Researcher: The target is an antibiotic biosynthesis monooxygenase from a Gammaproteobacteria bacterium: MAVVLTGYIKVSRSERRVIQQHLAQHIQNTRQEAGCLAFEVNQSAEDDCVFTVFECFKDQAAFESHQARVKVSLWGEISRNAERVYSIETRDAATSVKAL

The starting antibody Fv, numbered sequentially along each chain, is: VH: EVQLVESGGVLVKPGGSLKLSCAASGFTFSDYLMSWVRQTPEKRLEWVATIGIDGGRAYYTDDVKGRFTVSRDNARNNLFLQMSHLRSEDTGIYYCSRVWSYDTSDFWGRGTTLTVSS VL: DIQMTQSPTSLSVSVGETVTITCRISENVYSSLAWYQQKEGKSPQLLVYATDNLADGVPSRFSGSGSGTQYSLKINSLQSEDFGNYYCQHHLTIRFTFGGGTKVEIK

Predicted structure:
Amino acid sequence: MAVVLTGYIKVSRSERRVIQQHLAQHIQNTRQEAGCLAFEVNQSAEDDCVFTVFECFKDQAAFESHQARVKVSLWGEISRNAERVYSIETRDAATSVKAL
Amino acid sequence: EVQLVESGGVLVKPGGSLKLSCAASGFTFSDYLMSWVRQTPEKRLEWVATIGIDGGRAYYTDDVKGRFTVSRDNARNNLFLQMSHLRSEDTGIYYCSRVWSYDTSDFWGRGTTLTVSS
Amino acid sequence: DIQMTQSPTSLSVSVGETVTITCRISENVYSSLAWYQQKEGKSPQLLVYATDNLADGVPSRFSGSGSGTQYSLKINSLQSEDFGNYYCQHHLTIRFTFGGGTKVEIK
Repeated sequence: MAVVLTGYIKVSRSERRVIQQHLAQHIQNTRQEAGCLAFEVNQSAEDDCVFTVFECFKDQAAFESHQARVKVSLWGEISRNAERVYSIETRDAATSVKAL
Repeated sequence: EVQLVESGGVLVKPGGSLKLSCAASGFTFSDYLMSWVRQTPEKRLEWVATIGIDGGRAYYTDDVKGRFTVSRDNARNNLFLQMSHLRSEDTGIYYCSRVWSYDTSDFWGRGTTLTVSS
Repeated sequence: DIQMTQSPTSLSVSVGETVTITCRISENVYSSLAWYQQKEGKSPQLLVYATDNLADGVPSRFSGSGSGTQYSLKINSLQSEDFGNYYCQHHLTIRFTFGGGTKVEIK
């Protein structure tokens, strides 16, 4: 069962630039994880302190491995104070990826 | 131009204390995580510590935990390393470095030499 | 911590030769691997990040490659200014580790 996360993070105005600066590496590291099927983070055009998030992992183990890696990463440090508003669900993996 | 200038390295006896400084210029210091990296006499590079942009959280290699404290003064563009209970294996050149967007050190200072000897 | 094994420890080479340095890592670092050059009496300088991206101002004779647990730095047609020490470093976690270094010296 694939794990699908949607939502956004909101950072303080003072944190916005460091988040943008390290976002590309975070995306690259995540997309290279074996169980990552999709990973998208985009700065909102309406509010530059908001970053929309879409994540899809092949199963719960892949999602948990991702969370463990993030916890010890520089991204984990710079984003530790971000407000996270997420919706997480499980789906049949093949249909979730194809729907993109 | 980006500059990082370390200072404070001297000869110290085992068990002693010392504070290293790094003066930063040429960039917005508060936008970057900063690190201390040391180079041993055998030319090995060893990560020592990293500090977050607001100075609120710091990370240390295991053998310096409890002995070293990294701090920063964003108003004055300074990075610091307070060291205590120094050991001979702490001998080396201490570099401050700027952590870049790919989580790598894209600028290094010239280093300051610490010698811990009887 | 992630362990990094760099080989060879040293090389004696002539200008114009091609050099390959290898970094083996105790676990997958997902291409988060950098290379640094340190010339005698100088501080390290970033050469390559994320496996194969050259840092600004680095000559095209340098290239990085690899995946998973094994990565390489290649210097094509080595120049006299390329002698020095080379270090790999993973940048996957906040607890960076470095390879032991490779000394590239004149034959």

Modeller: Every structure and binding effect here is computed rather than measured.

Researcher: How would VL H91N+L92Y change the binder's engagement with the target?

Modeller: It is predicted to strengthen engagement, so this variant becomes the reference. Both positions are in CDR-L3. N91, like the histidine, only grazes target Q25. L92 brushes target N29, R69 and S73, whereas Y92 packs against R69, though VH Y32 loses its packing on target Q21. A broad aromatic ring plausibly suits the arginine, but neither mutation can be credited alone.

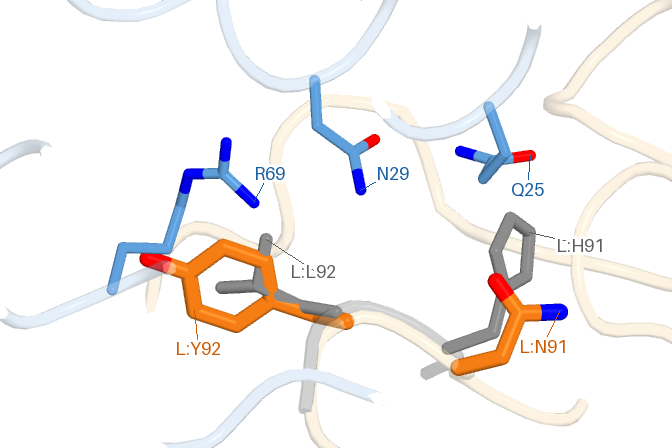
VL H91N+L92Y near target Q25, N29 and R69, with old side chains gray, new ones orange and target residues blue. Only one of the repeated predictions is pictured each time, with dashes for its possible hydrogen bonds; the description keeps to bonds found in a majority of the models.

Researcher: Should VH I53T go into the affinity-maturation round?

Modeller: No, it seems to undermine predicted binding severely. In CDR-H2, I53 rests against target E15 and V18, while threonine only skims V18 and E77. The smaller, more polar side chain probably covers the valine poorly.

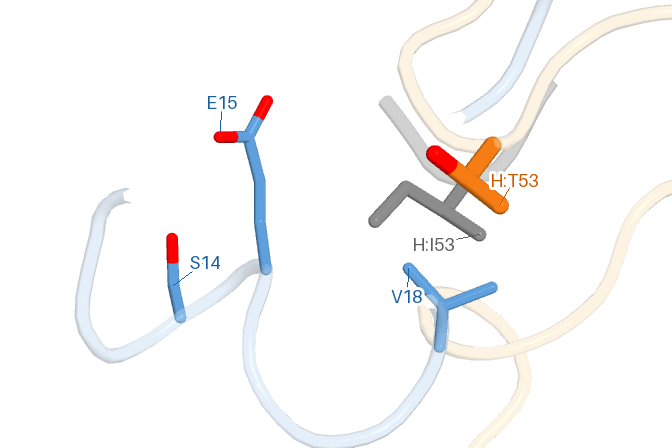
VH I53T with target S14, E15 and V18.

Researcher: Is VH L33G an upgrade over the reference?

Modeller: No, it's a large predicted downgrade. L33, in CDR-H1, packs against target L74 and I78, and the glycine variant has no reliable pose. Removing the side chain presumably leaves a gap at this hydrophobic patch and may loosen the loop.

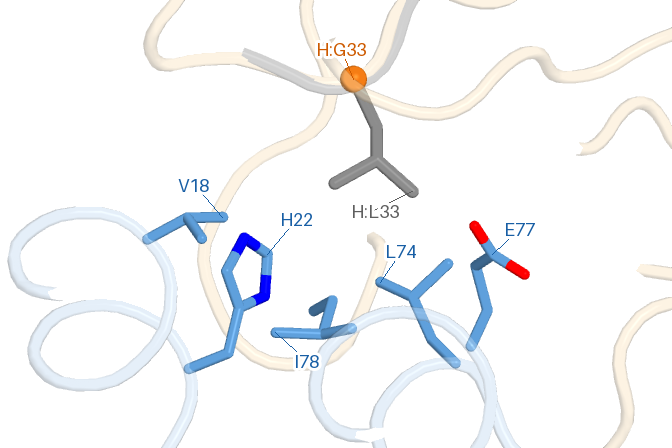
VH L33G overlaid on the reference pose, near target L74 and I78.

Researcher: Does VH D54G + VL F96L make the binder less effective?

Modeller: Yes, much less effective in the prediction. VH D54 in CDR-H2 has only a glancing contact with target R80, and VL F96 in CDR-L3 packs on target L74. The variant cannot be placed with confidence. Losing an acid near the arginine or a ring against the leucine could each hurt.

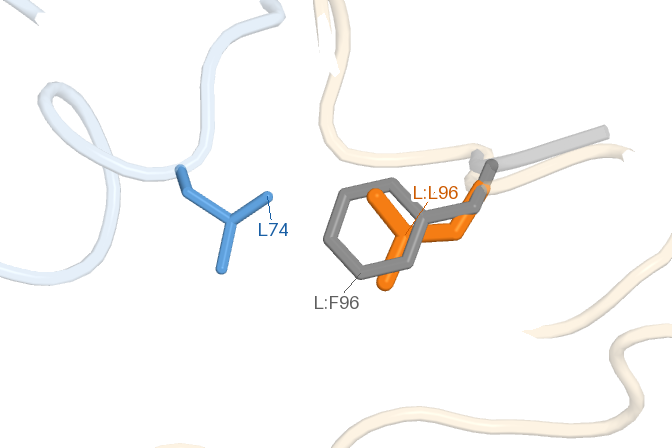
VL F96L with target L74.

Researcher: Estimate whether VH Y59F improves, impairs or maintains binding.

Modeller: It likely maintains binding, going by the prediction, and the reference stays. Y59 in CDR-H2 both hydrogen-bonds to target E77 and packs against it. Phenylalanine keeps only the packing, and VL F96 also slips off target L74. The hydroxyl appears dispensable, perhaps because water can satisfy the glutamate instead.

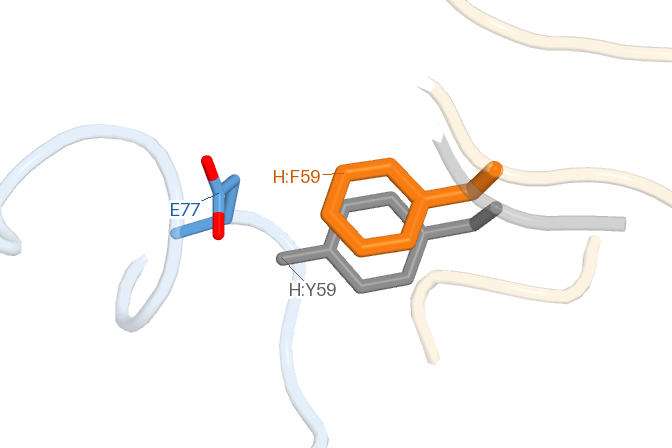
VH Y59F with target E77.

Researcher: How would VL F96L alone change engagement?

Modeller: It is predicted to weaken engagement. The phenylalanine reaches target L74, but leucine makes no lasting contact, so reach seems to matter as well as hydrophobicity. The drop is smaller than with the pair, suggesting that VH D54G adds to the damage there.

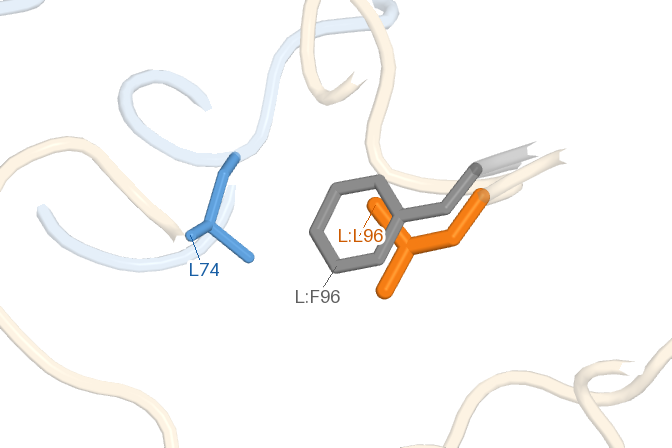
VL F96L with target L74.

Researcher: Should VH D103E + VL T93V go into the maturation round?

Modeller: No, the pair seems to reduce predicted binding. VH D103 in CDR-H3 hydrogen-bonds to target H22 and packs on Q25 and L74, while glutamate retains only the L74 contact. VL 93, in CDR-L3, lies against target V72 as either threonine or valine. The longer acid may fit poorly, but the two effects can't be separated.

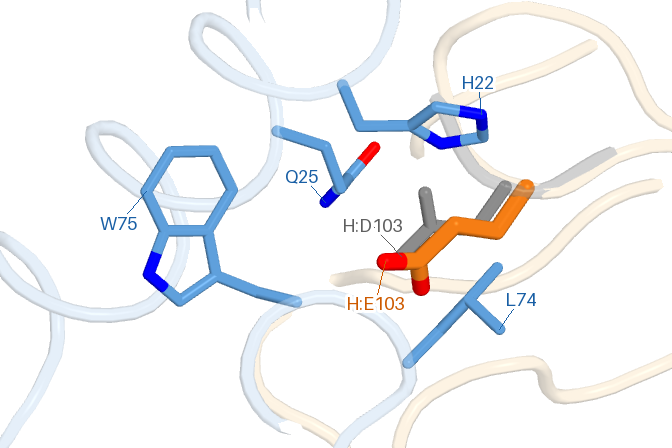
VH D103E with target H22, Q25, L74 and W75.

Researcher: Is VH L33D+V99Q an upgrade?

Modeller: No, the prediction is a steep downgrade. L33 sits against target L74 and I78, and V99 in CDR-H3 lightly touches target H22 and L74. No dependable pose emerges for the variant. Bringing a charge and an amide up to a greasy patch is probably costly, though either could be responsible.

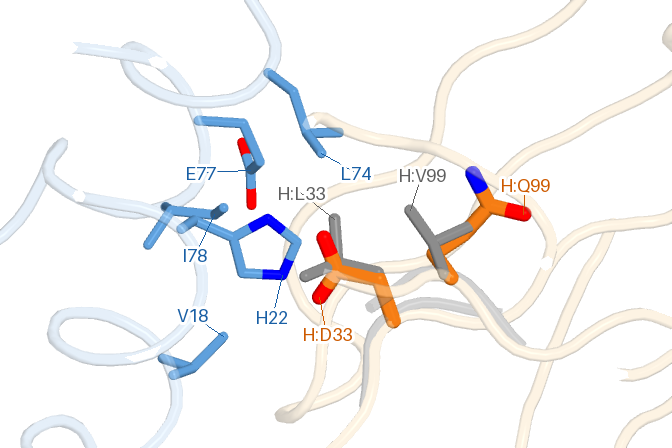
VH L33D+V99Q overlaid on the reference pose, near target H22, L74 and I78.

Researcher: Does VH D103I make the binder less effective?

Modeller: No, it's predicted to be more effective, and it joins the reference. The aspartate's hydrogen bond to target H22 and packing on Q25 and L74 disappear, and isoleucine has no consistent contact of its own.

Elsewhere, VH Y32 regains target Q21, VH Y102 packs on Q28 and VL Y30 on N29. Meanwhile VH L33 leaves target L74, and VL I94 loses a backbone hydrogen bond with V72. Removing the acid may spare the cost of burying a charge and let the loops resettle.

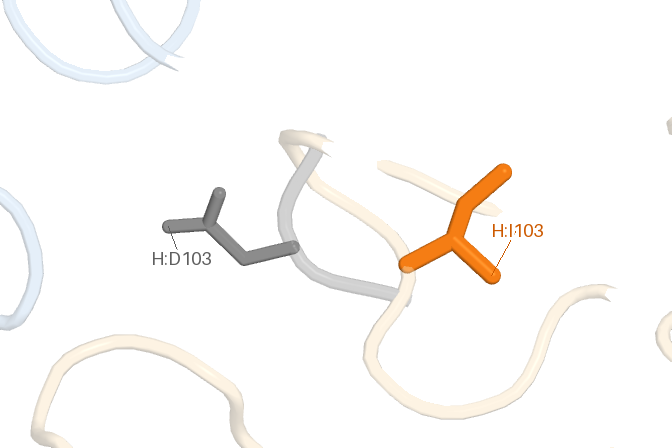
VH D103I, with the previous binder overlaid on the new pose and no target residue near enough to draw.

Researcher: On this reference, would VH I53T improve, impair or maintain binding?

Modeller: It likely impairs binding badly, according to the prediction. I53 still packs on target E15 and V18, and this time the threonine variant has no trustworthy pose. A large loss on both backgrounds suggests a real need for nonpolar bulk here.

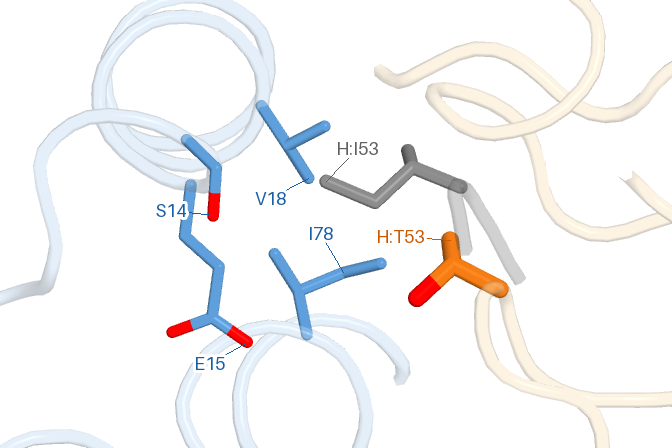
VH I53T with target S14, E15, V18 and I78.

Researcher: How would VL A55E change engagement?

Modeller: It sharply weakens predicted engagement. A55 in CDR-L2 has no regular contact with the target, and the glutamate variant's pose is uncertain. The contacts don't explain this one. A larger, charged residue might disturb the antibody's own packing.

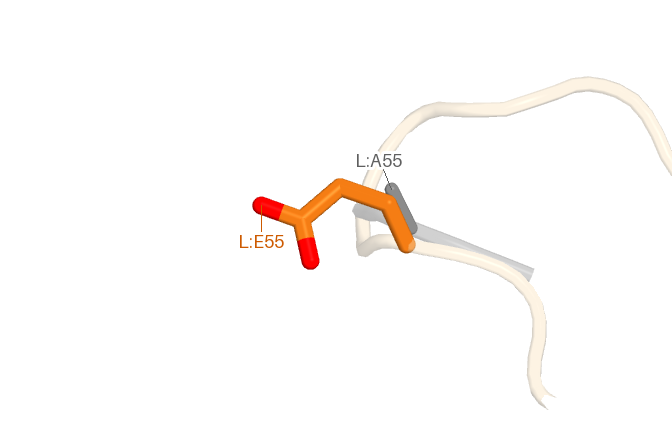
VL A55E overlaid on the reference pose, with no target residue near enough to draw.

Researcher: Should VH S101N go into the maturation round?

Modeller: No, it seems to cut predicted binding heavily. S101 in CDR-H3 hydrogen-bonds to the backbone of target Q21 and packs on H22. Asparagine instead packs on Q21 and bonds to H22 through its own backbone. VL N91 also loses a backbone hydrogen bond to target Q25, and VL Y92 its packing on S73. The extra bulk may shift the fit across both chains.

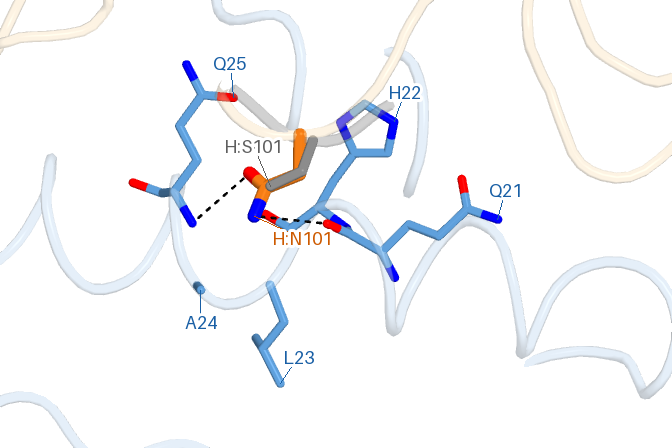
VH S101N with target Q21, H22 and Q25.

Researcher: Is VH D31Q + VL T93I an upgrade?

Modeller: No, it's a major computed downgrade. VH D31 in CDR-H1 packs and forms a salt bridge with target R17, and its backbone hydrogen-bonds to Q21. VL T93 only brushes target V72, S73 and L74. The variant finds no convincing pose. Neutral glutamine cannot form that salt bridge, but the bulkier isoleucine may share the blame.

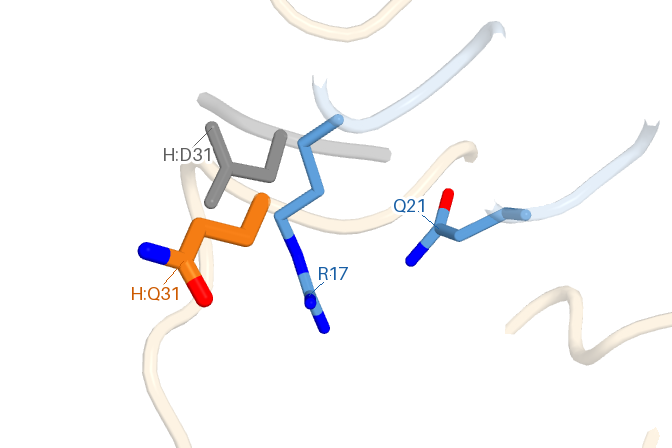
VH D31Q with target R17 and Q21.

Researcher: Does VH T104E make the binder less effective?

Modeller: No, it's predicted to be far more effective, and it is carried into the reference. T104 in CDR-H3 has no stable target contact, and glutamate just grazes target Q21. VL Y30 gains a backbone hydrogen bond to target N29, while VH S101 loses its bond to the Q21 backbone. That hardly explains so large a gain, which might come from the loop's conformation.

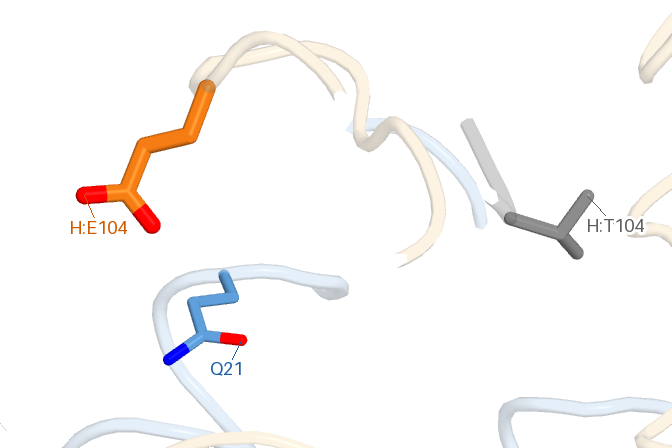
VH T104E near target Q21, with the previous binder overlaid on the new pose.

Researcher: Estimate the effect of VH I103L + VL I94E on binding.

Modeller: It likely impairs binding greatly, and the modelled pose changes. VH I103 by now packs on target Q21, whereas leucine lies against V72 and S73. VL I94 in CDR-L3 packs on target L74 and E77, whereas glutamate forms a salt bridge with R80. An acid probably suits neither the hydrophobic L74 nor the like-charged E77, though the mutations' shares are unknown.

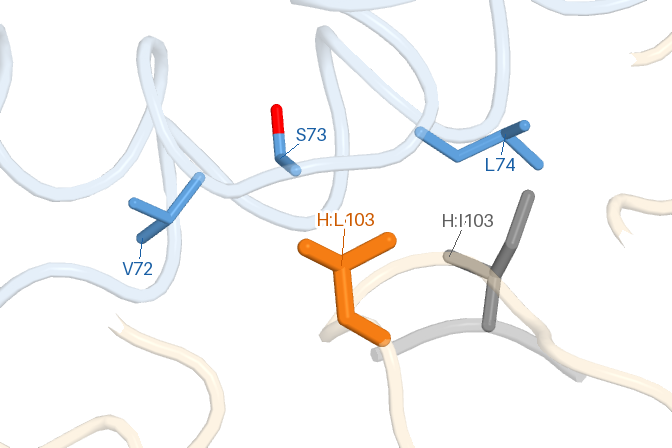
VH I103L near target V72, S73 and L74, with the previous binder overlaid on the new pose.

Researcher: Which design comes out best overall?

Modeller: The one carrying VL H91N+L92Y and VH D103I+T104E. It has a confidently modelled interface and far better predicted binding than the start: VH: EVQLVESGGVLVKPGGSLKLSCAASGFTFSDYLMSWVRQTPEKRLEWVATIGIDGGRAYYTDDVKGRFTVSRDNARNNLFLQMSHLRSEDTGIYYCSRVWSYIESDFWGRGTTLTVSS VL: DIQMTQSPTSLSVSVGETVTITCRISENVYSSLAWYQQKEGKSPQLLVYATDNLADGVPSRFSGSGSGTQYSLKINSLQSEDFGNYYCQHNYTIRFTFGGGTKVEIK

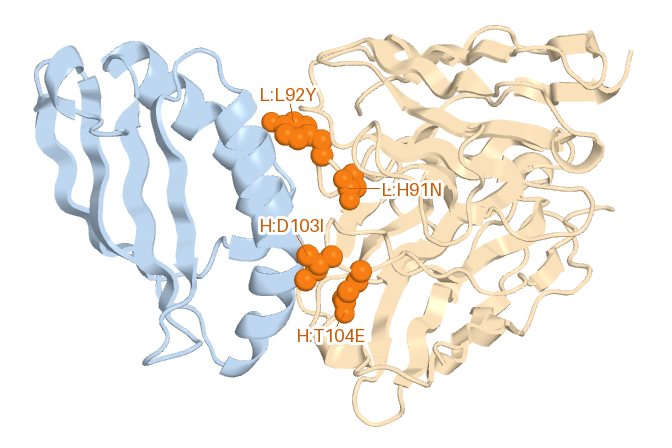
The final complex, with the target pale blue, the binder pale orange and side chains that differ from the start as orange spheres.

Researcher: What does this target want from a binder?

Modeller: The predictions favor hydrophobic cover for its helical face: VH I53 on target E15 and V18, VH L33 on I78, and VL I94 and F96 on L74. Aromatic rings extend the interface, with VH Y32 on target Q21, VH Y102 on A24, Q25 and Q28, and VL Y30 and Y92 around N29. VH 59 accepts either tyrosine or phenylalanine against target E77.

Small polar side chains at VL S31, S32 and N91 hydrogen-bond to the target's Q25, N29 and Q32 amides, and VH R57 pairs with target E77. In CDR-H3, the predictions favor serine at 101, isoleucine over aspartate at 103, and glutamate at 104.

They argue against shrinking VH L33, VH I53 or VL F96, enlarging VH S101, or placing glutamate at VL 55. On the weaker evidence of paired mutations, they also favor keeping VH D31 and D54 near target R17 and R80, and keeping new acids away from target L74.